User: The site on this acyl carrier protein from Sneathiella mixes acidic side chains, small polar groups and exposed hydrophobic patches. How does an antibody Fv cover the greasy parts without leaving a buried charge unpaired?
Target sequence: MDNKTSVLNAIQLLSNILECDPQSLSAEDTIETVAQWDSLNHMRLVLHLEEHLNTRLETEDAMTLFTIPAIAALLKKHSA
Starting heavy and light chains: VH: EVQLVESGGGLVQPGGSLRLSCAASGFTFSRYLMSWVRQAPGKGLEWVSVILGDIYINYADSVKGRFTISRHNSKNTLYLQMNSLRAEDTAVYYCARRKAGSDVWGQGTTVTVSS VL: DIVMTQSPSFLSASVGDRVTITCRASQGIYSPVAWYQQKPGKAPKLLIYATSKLHSGVPSRFSGSGSGTEFTLTISSLQPEDFATYYCQQFSESLKYTFGQGTKLEIK

Predicted starting complex, target first:
Amino acid sequence: MDNKTSVLNAIQLLSNILECDPQSLSAEDTIETVAQWDSLNHMRLVLHLEEHLNTRLETEDAMTLFTIPAIAALLKKHSA
Amino acid sequence: EVQLVESGGGLVQPGGSLRLSCAASGFTFSRYLMSWVRQAPGKGLEWVSVILGDIYINYADSVKGRFTISRHNSKNTLYLQMNSLRAEDTAVYYCARRKAGSDVWGQGTTVTVSS
Amino acid sequence: DIVMTQSPSFLSASVGDRVTITCRASQGIYSPVAWYQQKPGKAPKLLIYATSKLHSGVPSRFSGSGSGTEFTLTISSLQPEDFATYYCQQFSESLKYTFGQGTKLEIK
């Protein structure tokens, strides 16, 4: 999985969780920059990622998911 | 109107403790990432601590182990418990709601640590 | 940890000048940079977020750019109210924040 594809996947996944337009998100977005990205939706994101990847996230990984690139890196790390 | 008002600053001796409060109004407090930022007299801004929800917390290395951030969502209040205070903790302490595009800061509360 | 180093630390300029302030990260960052303006005795005000987006109400003479290790704030035509101290700030994926040391912009 290349970096561009992993970013697009992260955007699609996050936009579904946040119930927002995926075109409103970009590689530069973070929990600070996206209005719908609050504490509740962050918890939903973590749970969805664990279900999608069929694994429990290590505390270190779960504590680094506050940016689009970080989500993308996690998805890339777990891709075959 | 979105407002943040800090309180609890004052004069304290080294080794002492203070608890700062930040009263929030005009927004859904529990949903926002909240932080403390300080500024020593004549110096730059220094991030102190951040909290998202009740469990995602981080601290600057300079305060880790001595300061504790917390929030009481039903009271719309952010706290900073400061223990083992040192002269270098002397600063104006701001609370901030961290959401770019709608970032909000309080007026600050002054903490002076001197013997 | 990321260190953000601003240059210059001090800048003297005239009304109407074009001013550029640089912020360098100690290592490459994926996270965006914010820029704050602060006047004496007042809380900081957000100018730029997400590296290049203007905060609501900020005049269009302010602009931001950059990526990797180098980020810039530009004021295209300096106004009297722009004399202040400017800070860059990065936000990491692990909920850590770092401010640059500041750039004091004074009237020449």

Model: That depends on the size and chemistry of each side chain. All structures and binding outcomes here are computed, not measured. Numbering is sequential along each chain; binder residues are marked heavy or light, and the rest are the target's. Each round is compared with the parent, the best design so far.

User: Heavy Ser30 makes a backbone hydrogen bond to target Ser39, and light Phe91 rests against Thr30, Ile31, Phe66 and Thr67. Is heavy S30N with light F91Y predicted to gain or lose affinity?

Model: Neither; predicted affinity is about unchanged, so the parent stays. Heavy Asn30 only grazes Ser39, while light Tyr91 meets Thr30, Glu32 and Thr67. Heavy Tyr56 adds Thr59 and Ala62, so gains and losses may cancel.

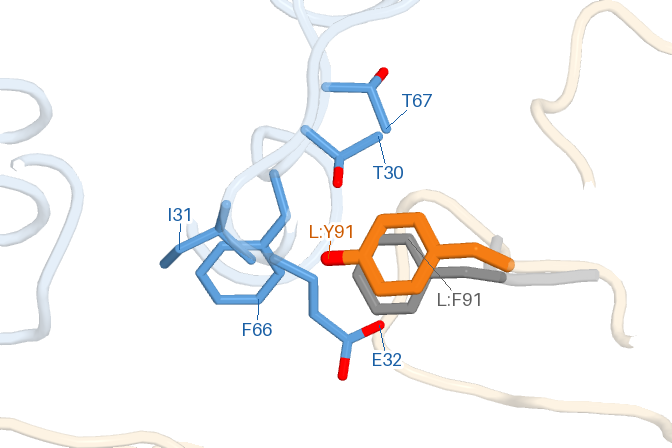
Light F91Y near target Ile31, Glu32 and Phe66, with the old side chain gray, the new one orange and target residues blue. In every panel, a dashed line is a polar contact in that particular model; a bond that most other predictions lack is treated as absent in the text.

User: Light Pro32 sits against target Thr30, and framework residue light Tyr49 brushes Thr33. What is the expected affinity change for light P32M/Y49R?

Model: A decrease, and the parent stays. No reliable binding arrangement emerges. Replacing two rings with long, flexible side chains may spoil the fit, but there are no contacts to test that against.

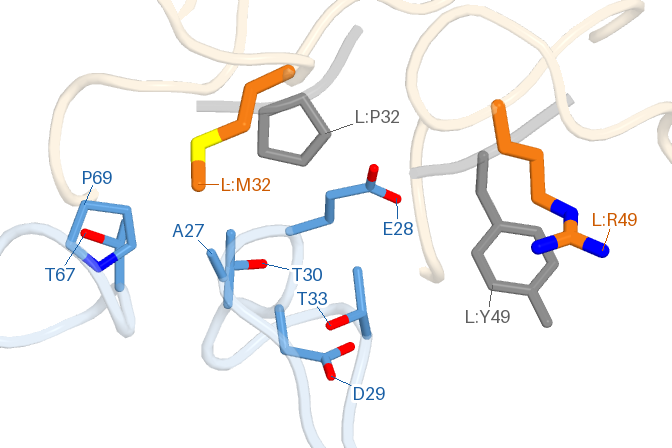
Light P32M/Y49R near target Glu28, Thr30 and Thr33.

User: Light Glu93, in CDR-L3, lies against target Thr64, Thr67 and Ala70. Estimate whether light E93S improves, impairs or maintains binding.

Model: It likely maintains predicted binding, and is not adopted. Light Ser93 keeps Thr64 and forms a backbone hydrogen bond with Phe66, while heavy Ser30 loses its bond to Ser39. The glutamate's charge seems dispensable beside these neutral residues.

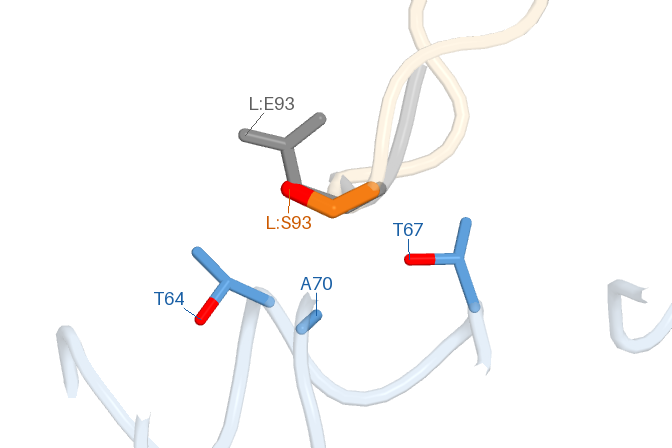
Light E93S near target Thr64, Thr67 and Ala70.

User: Heavy Lys99, in CDR-H3, hydrogen-bonds to the backbone of target Ile31, Val34 and Trp37. Light Pro32 touches Thr30, and light Phe91 the patch around Phe66. Is heavy K99R with light P32E/F91Y worth synthesizing for tighter binding?

Model: No, it is predicted to bind far worse, and its placement is uncertain. Arginine's broad tip may not fit where lysine's compact amine gathers backbone carbonyls, and the new glutamate approaches an acidic surface. The individual effects cannot be separated.

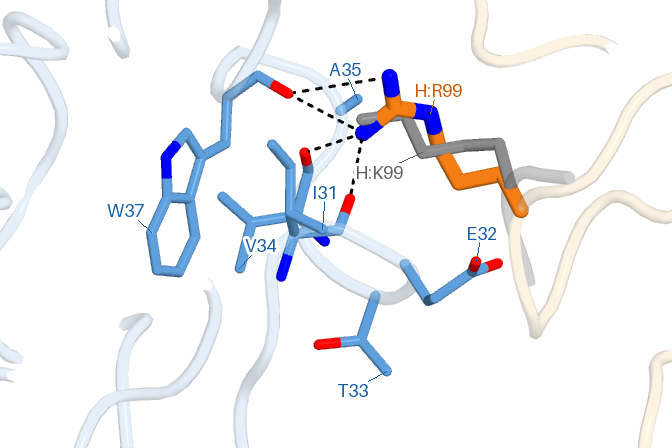
Heavy K99R near target Ile31, Val34 and Trp37.

User: The parent still has light Glu93 against target Thr64, Thr67 and Ala70. Is light E93G predicted to gain or lose affinity?

Model: It gains predicted affinity and becomes the parent. Light Gly93 only skims the target from Met63 to Thr67, so added packing is not the explanation. Since serine made no difference, glycine's backbone freedom or lack of a side chain may be what helps.

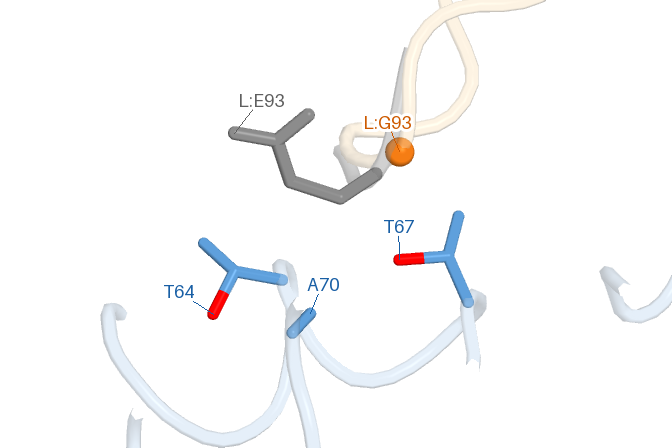
Light E93G near target Thr64, Thr67 and Ala70.

User: Heavy Arg31 forms a salt bridge with target Asp38, heavy Tyr56 covers His42, Met63 and Phe66, and light Gly93 is barely in contact. What affinity change is expected for heavy R31Q/Y56W with light G93L?

Model: A decrease, so the parent stays. Heavy Trp56 keeps those neighbors and adds Ser39, but heavy Gln31 hardly reaches Asp38 and light Leu93 finds no stable contact. Losing the charge pair or the glycine could each contribute.

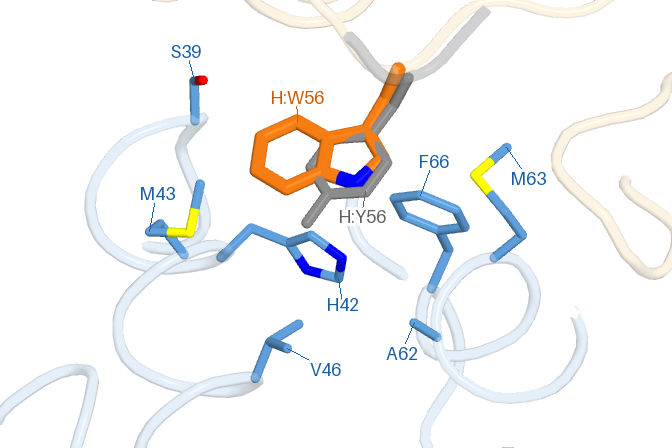
Heavy Y56W near target His42, Met63 and Phe66.

User: Heavy Arg98 pairs with target Glu32, and heavy Tyr56 covers His42, Met63 and Phe66. Does heavy Y56H/R98L look likely to improve, impair or maintain binding?

Model: The prediction is that it impairs binding, so it is dropped. Heavy His56 retains only Phe66. Heavy Leu98 cannot form the salt bridge, and light Tyr97 loses its hydrogen bond to Glu32 too. An abandoned carboxylate and thinner hydrophobic cover are both plausible costs.

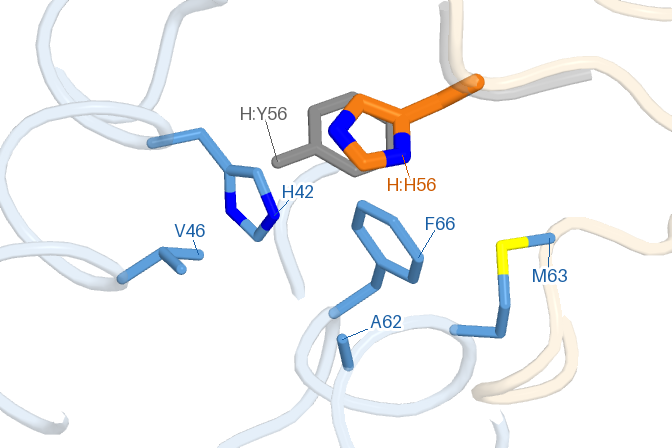
Heavy Y56H near target His42, Met63 and Phe66.

User: Heavy Leu33 grazes target Glu32, and heavy Leu52, in CDR-H2, nestles against Ile31, Ser39 and Phe66. Is heavy L33P/L52F worth making?

Model: Yes, it is predicted to bind better, and both changes enter the parent. Heavy Phe52 keeps those contacts and adds Asp38 and His42, while heavy Tyr56 extends to Thr59 and Ala62. The ring probably fills the space more fully, although heavy Pro33, with no lasting target contact, might help by shaping its loop.

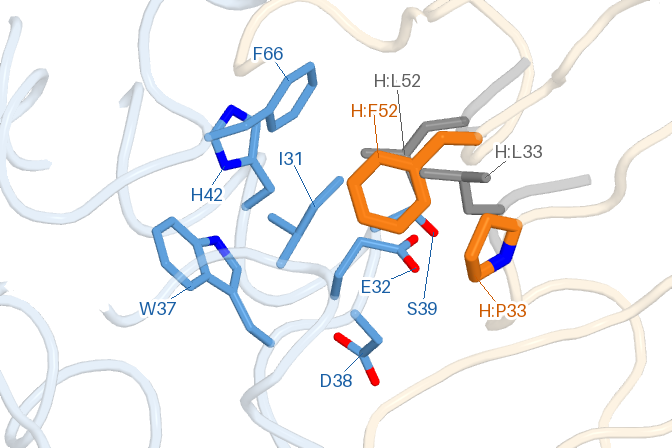
Heavy L33P/L52F near target Ile31, Ser39, His42 and Phe66.

User: Heavy Ile57 just reaches target Met63, and light Leu95 presses on Met63 and Phe66. Is heavy I57V with light L95H predicted to gain or lose affinity?

Model: It loses a great deal of predicted affinity, with no dependable placement, and is discarded. Polar histidine is plausibly a poor substitute for leucine on that greasy patch, though the valine may share the blame.

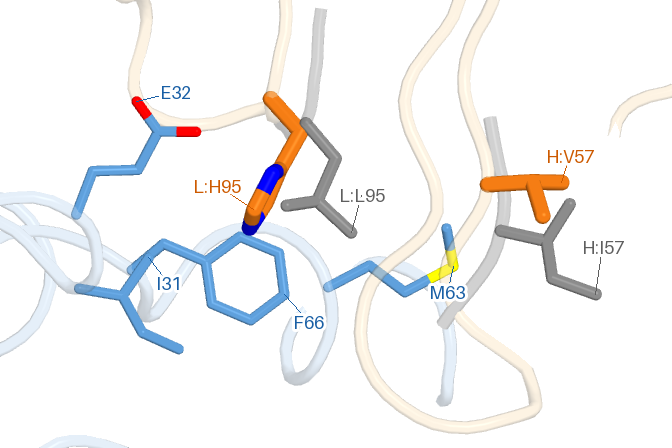
Heavy I57V and light L95H near target Met63 and Phe66.

User: Heavy Arg31 and Arg98 pair with target Asp38 and Glu32, respectively, and heavy Lys99 bonds to the backbone of Ile31 and Trp37. What is the expected affinity change for heavy R31Y/R98H/K99I?

Model: A large decrease, so the parent stays. The model cannot settle on a complex. Removing three positive charges probably leaves carboxylates and carbonyls without partners, but which loss matters most is unknown.

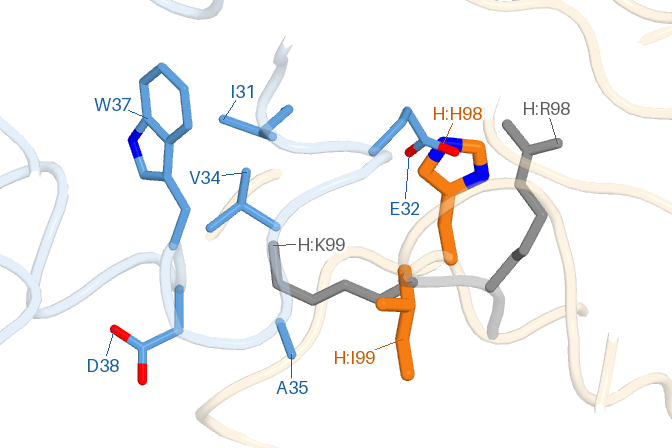
Heavy R98H/K99I near target Ile31, Glu32 and Trp37, with the variant laid onto the parent's pose.

User: Light Ser31 brushes target Thr30 and Thr67, light His55 has no consistent contact, and light Ser94 grazes Met63. Estimate the effect of light S31T/H55A/S94K on binding.

Model: It likely improves predicted binding, and all three changes join the parent. Light Lys94 lies against Thr64, while light Thr31 stays marginal and light Ala55 stays clear. Heavy Arg31 gains backbone hydrogen bonds with Ser39, and light Pro32 reaches Glu28. Lysine may suit this acidic target, but no single change can be credited.

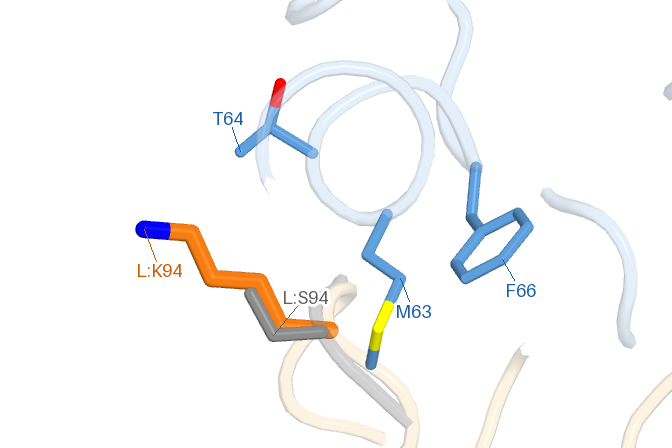
Light S94K near target Met63, Thr64 and Phe66.

User: Heavy Arg31 holds target Asp38 and Ser39, while heavy Phe52 and Tyr56 share His42 and Phe66. Would heavy R31D/F52L/Y56E be worth synthesizing?

Model: No, its predicted binding is far worse. The antibody moves to another surface, with heavy Asp31 at Thr5, heavy Leu52 at Gln12 and Pro22, and heavy Glu56 paired with Lys4. The original site probably disfavors one acid facing Asp38 and another on its hydrophobic patch.

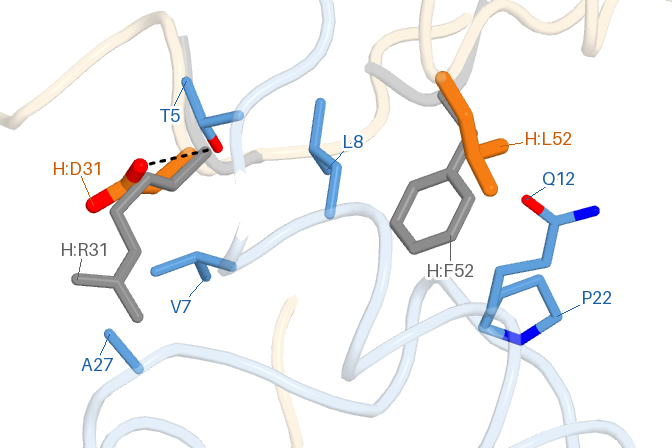
Heavy R31D/F52L near target Thr5, Gln12 and Pro22, with the parent laid onto the variant's pose.

User: Heavy Ala100, in CDR-H3, sits against target Ala35. Is heavy A100F predicted to gain or lose affinity?

Model: It loses predicted affinity by a large margin and is set aside. Heavy Phe100 touches Thr33 and Ala35, but light Pro32 and Ala50 both lose Thr33. The ring seems to wedge the light chain away from this target loop.

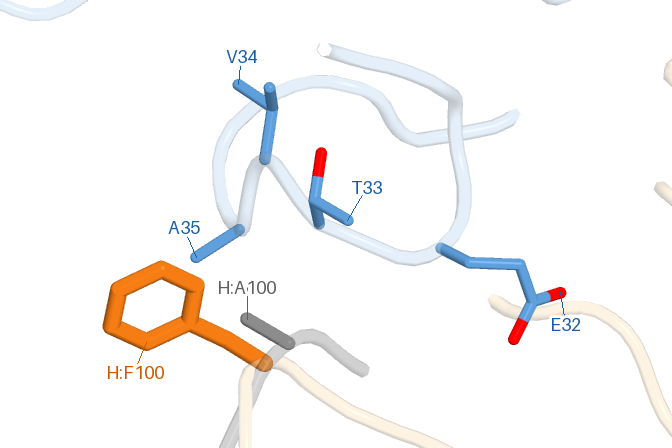
Heavy A100F near target Thr33 and Ala35.

User: Heavy Ala100 touches target Ala35, light Pro32 meets Glu28 and Thr33, and light Tyr97 hydrogen-bonds to Glu32. What affinity change is expected for heavy A100K with light P32S/Y97N?

Model: A large decrease, leaving the parent in place. Heavy Lys100 makes a backbone bond with Glu32, light Ser32 bonds to the backbone of Glu28, and light Asn97 still bonds to Glu32. However, the antibody shifts, losing hydrogen bonds to Ser39. Crowding at heavy position 100 would fit the phenylalanine result, though the other changes may contribute.

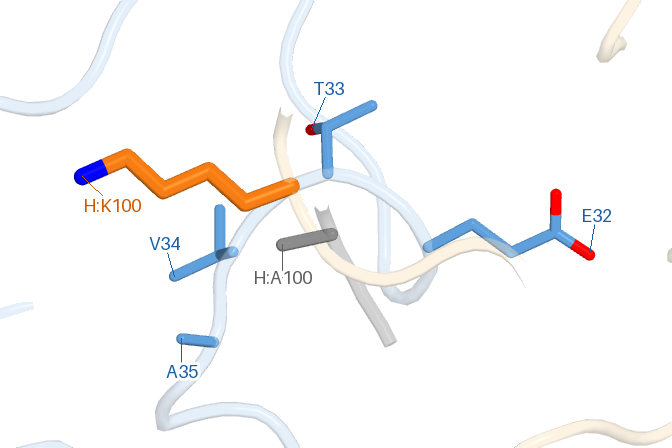
Heavy A100K near target Glu32, Thr33 and Ala35.

User: Light Tyr49 now leans on target Thr33. Would light Y49P improve, impair or maintain binding?

Model: It is predicted to impair binding and is not kept. Light Pro49 scarcely reaches Thr33. Light Lys53 gains a salt bridge with Asp29, but heavy Ser30 and Arg31 lose some of their hold on Asp38 and Ser39. Proline removes the ring's cover and may distort the framework strand.

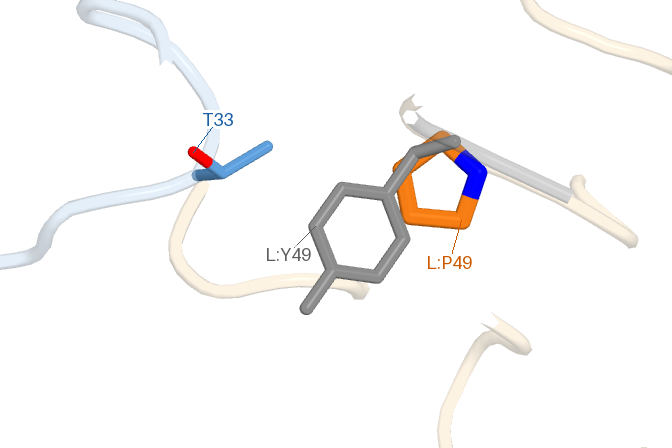
Light Y49P near target Thr33, with the parent laid onto the variant's pose.

User: Heavy Arg31 pairs with target Asp38, heavy Tyr56 spans His42, Thr59, Ala62, Met63 and Phe66, and light Tyr97 bonds to Glu32. Is heavy R31S/Y56W with light Y97S worth making?

Model: No, it is expected to bind worse, so the parent stays. Both serines appear too short to engage their acids. Heavy Trp56 keeps His42 and Phe66 but trades its other contacts for Met43. Tryptophan has only appeared there alongside loss of heavy Arg31, so its own effect is unresolved.

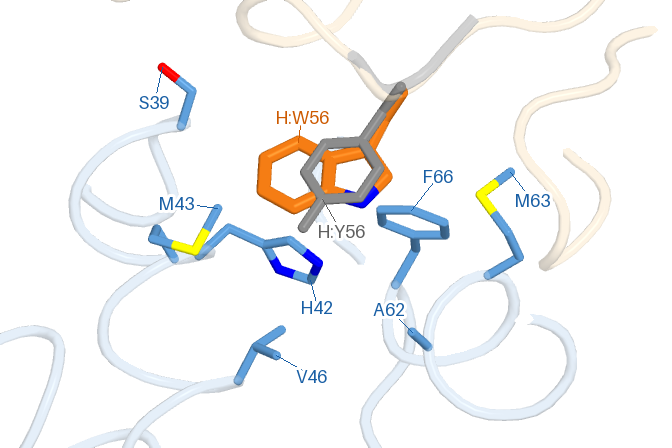
Heavy Y56W near target His42, Met43 and Phe66.

User: Heavy Phe52 contacts target Ile31, Asp38, Ser39, His42 and Phe66. Is heavy F52W predicted to gain or lose affinity?

Model: It loses predicted affinity and is not adopted. Heavy Trp52 keeps every neighbor and adds Trp37, while light Pro32 loses Glu28. The contacts do not clearly explain the drop; the larger ring may overfill the space.

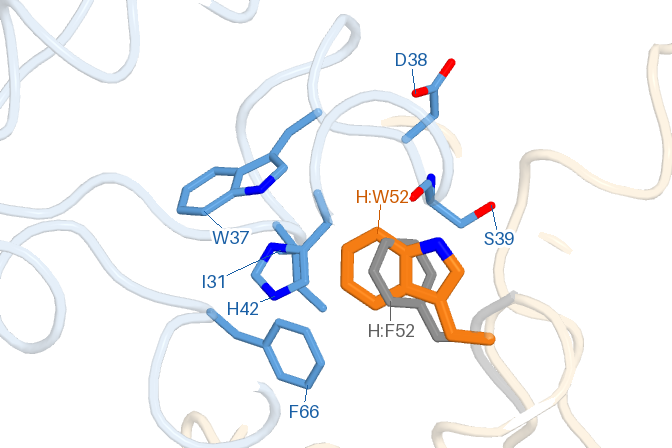
Heavy F52W near target Ile31, Trp37, His42 and Phe66.

User: Which design comes out best, and what does this target want?

Model: The best carries heavy L33P/L52F and light S31T/H55A/E93G/S94K. It is predicted to bind far better than the start, with a confidently modelled interface.
Its sequences: VH: EVQLVESGGGLVQPGGSLRLSCAASGFTFSRYPMSWVRQAPGKGLEWVSVIFGDIYINYADSVKGRFTISRHNSKNTLYLQMNSLRAEDTAVYYCARRKAGSDVWGQGTTVTVSS VL: DIVMTQSPSFLSASVGDRVTITCRASQGIYTPVAWYQQKPGKAPKLLIYATSKLASGVPSRFSGSGSGTEFTLTISSLQPEDFATYYCQQFSGKLKYTFGQGTKLEIK

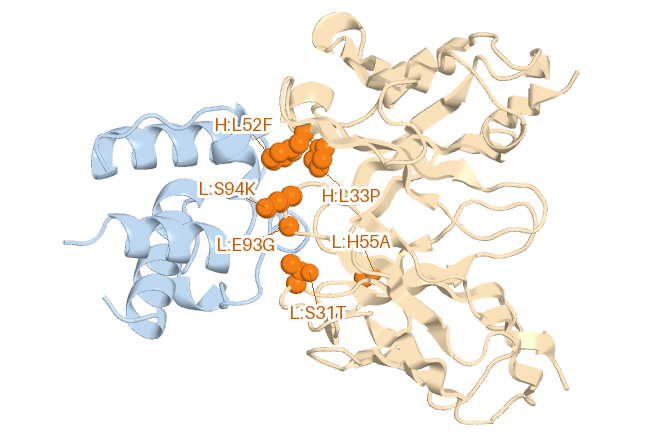
The whole final complex, with the target pale blue, the binder pale orange and side chains that differ from the start as orange spheres.

The predictions favor partners for the target's acids: heavy Arg31 for Asp38, and heavy Arg98 with light Tyr97 for Glu32. They also favor keeping heavy Lys99 beside Ala35. These residues were only replaced in combinations, so their individual importance is inferred.

For the patch around target His42, Met63 and Phe66, they favor phenylalanine at heavy 52, tyrosine at heavy 56 and leucine at light 95. Near Thr33 and Ala35, they favor a small alanine at heavy 100, with light Pro32 and Tyr49 retained. Near Thr64, they favor glycine at light 93 and accommodate lysine at light 94.

They argue against stripping the heavy chain's positive charges, putting acids or other strongly polar groups on the hydrophobic patch, and placing proline at light 49. They also disfavor bulk at heavy 100 or tryptophan at heavy 52, where touching more of the target comes with weaker predicted binding.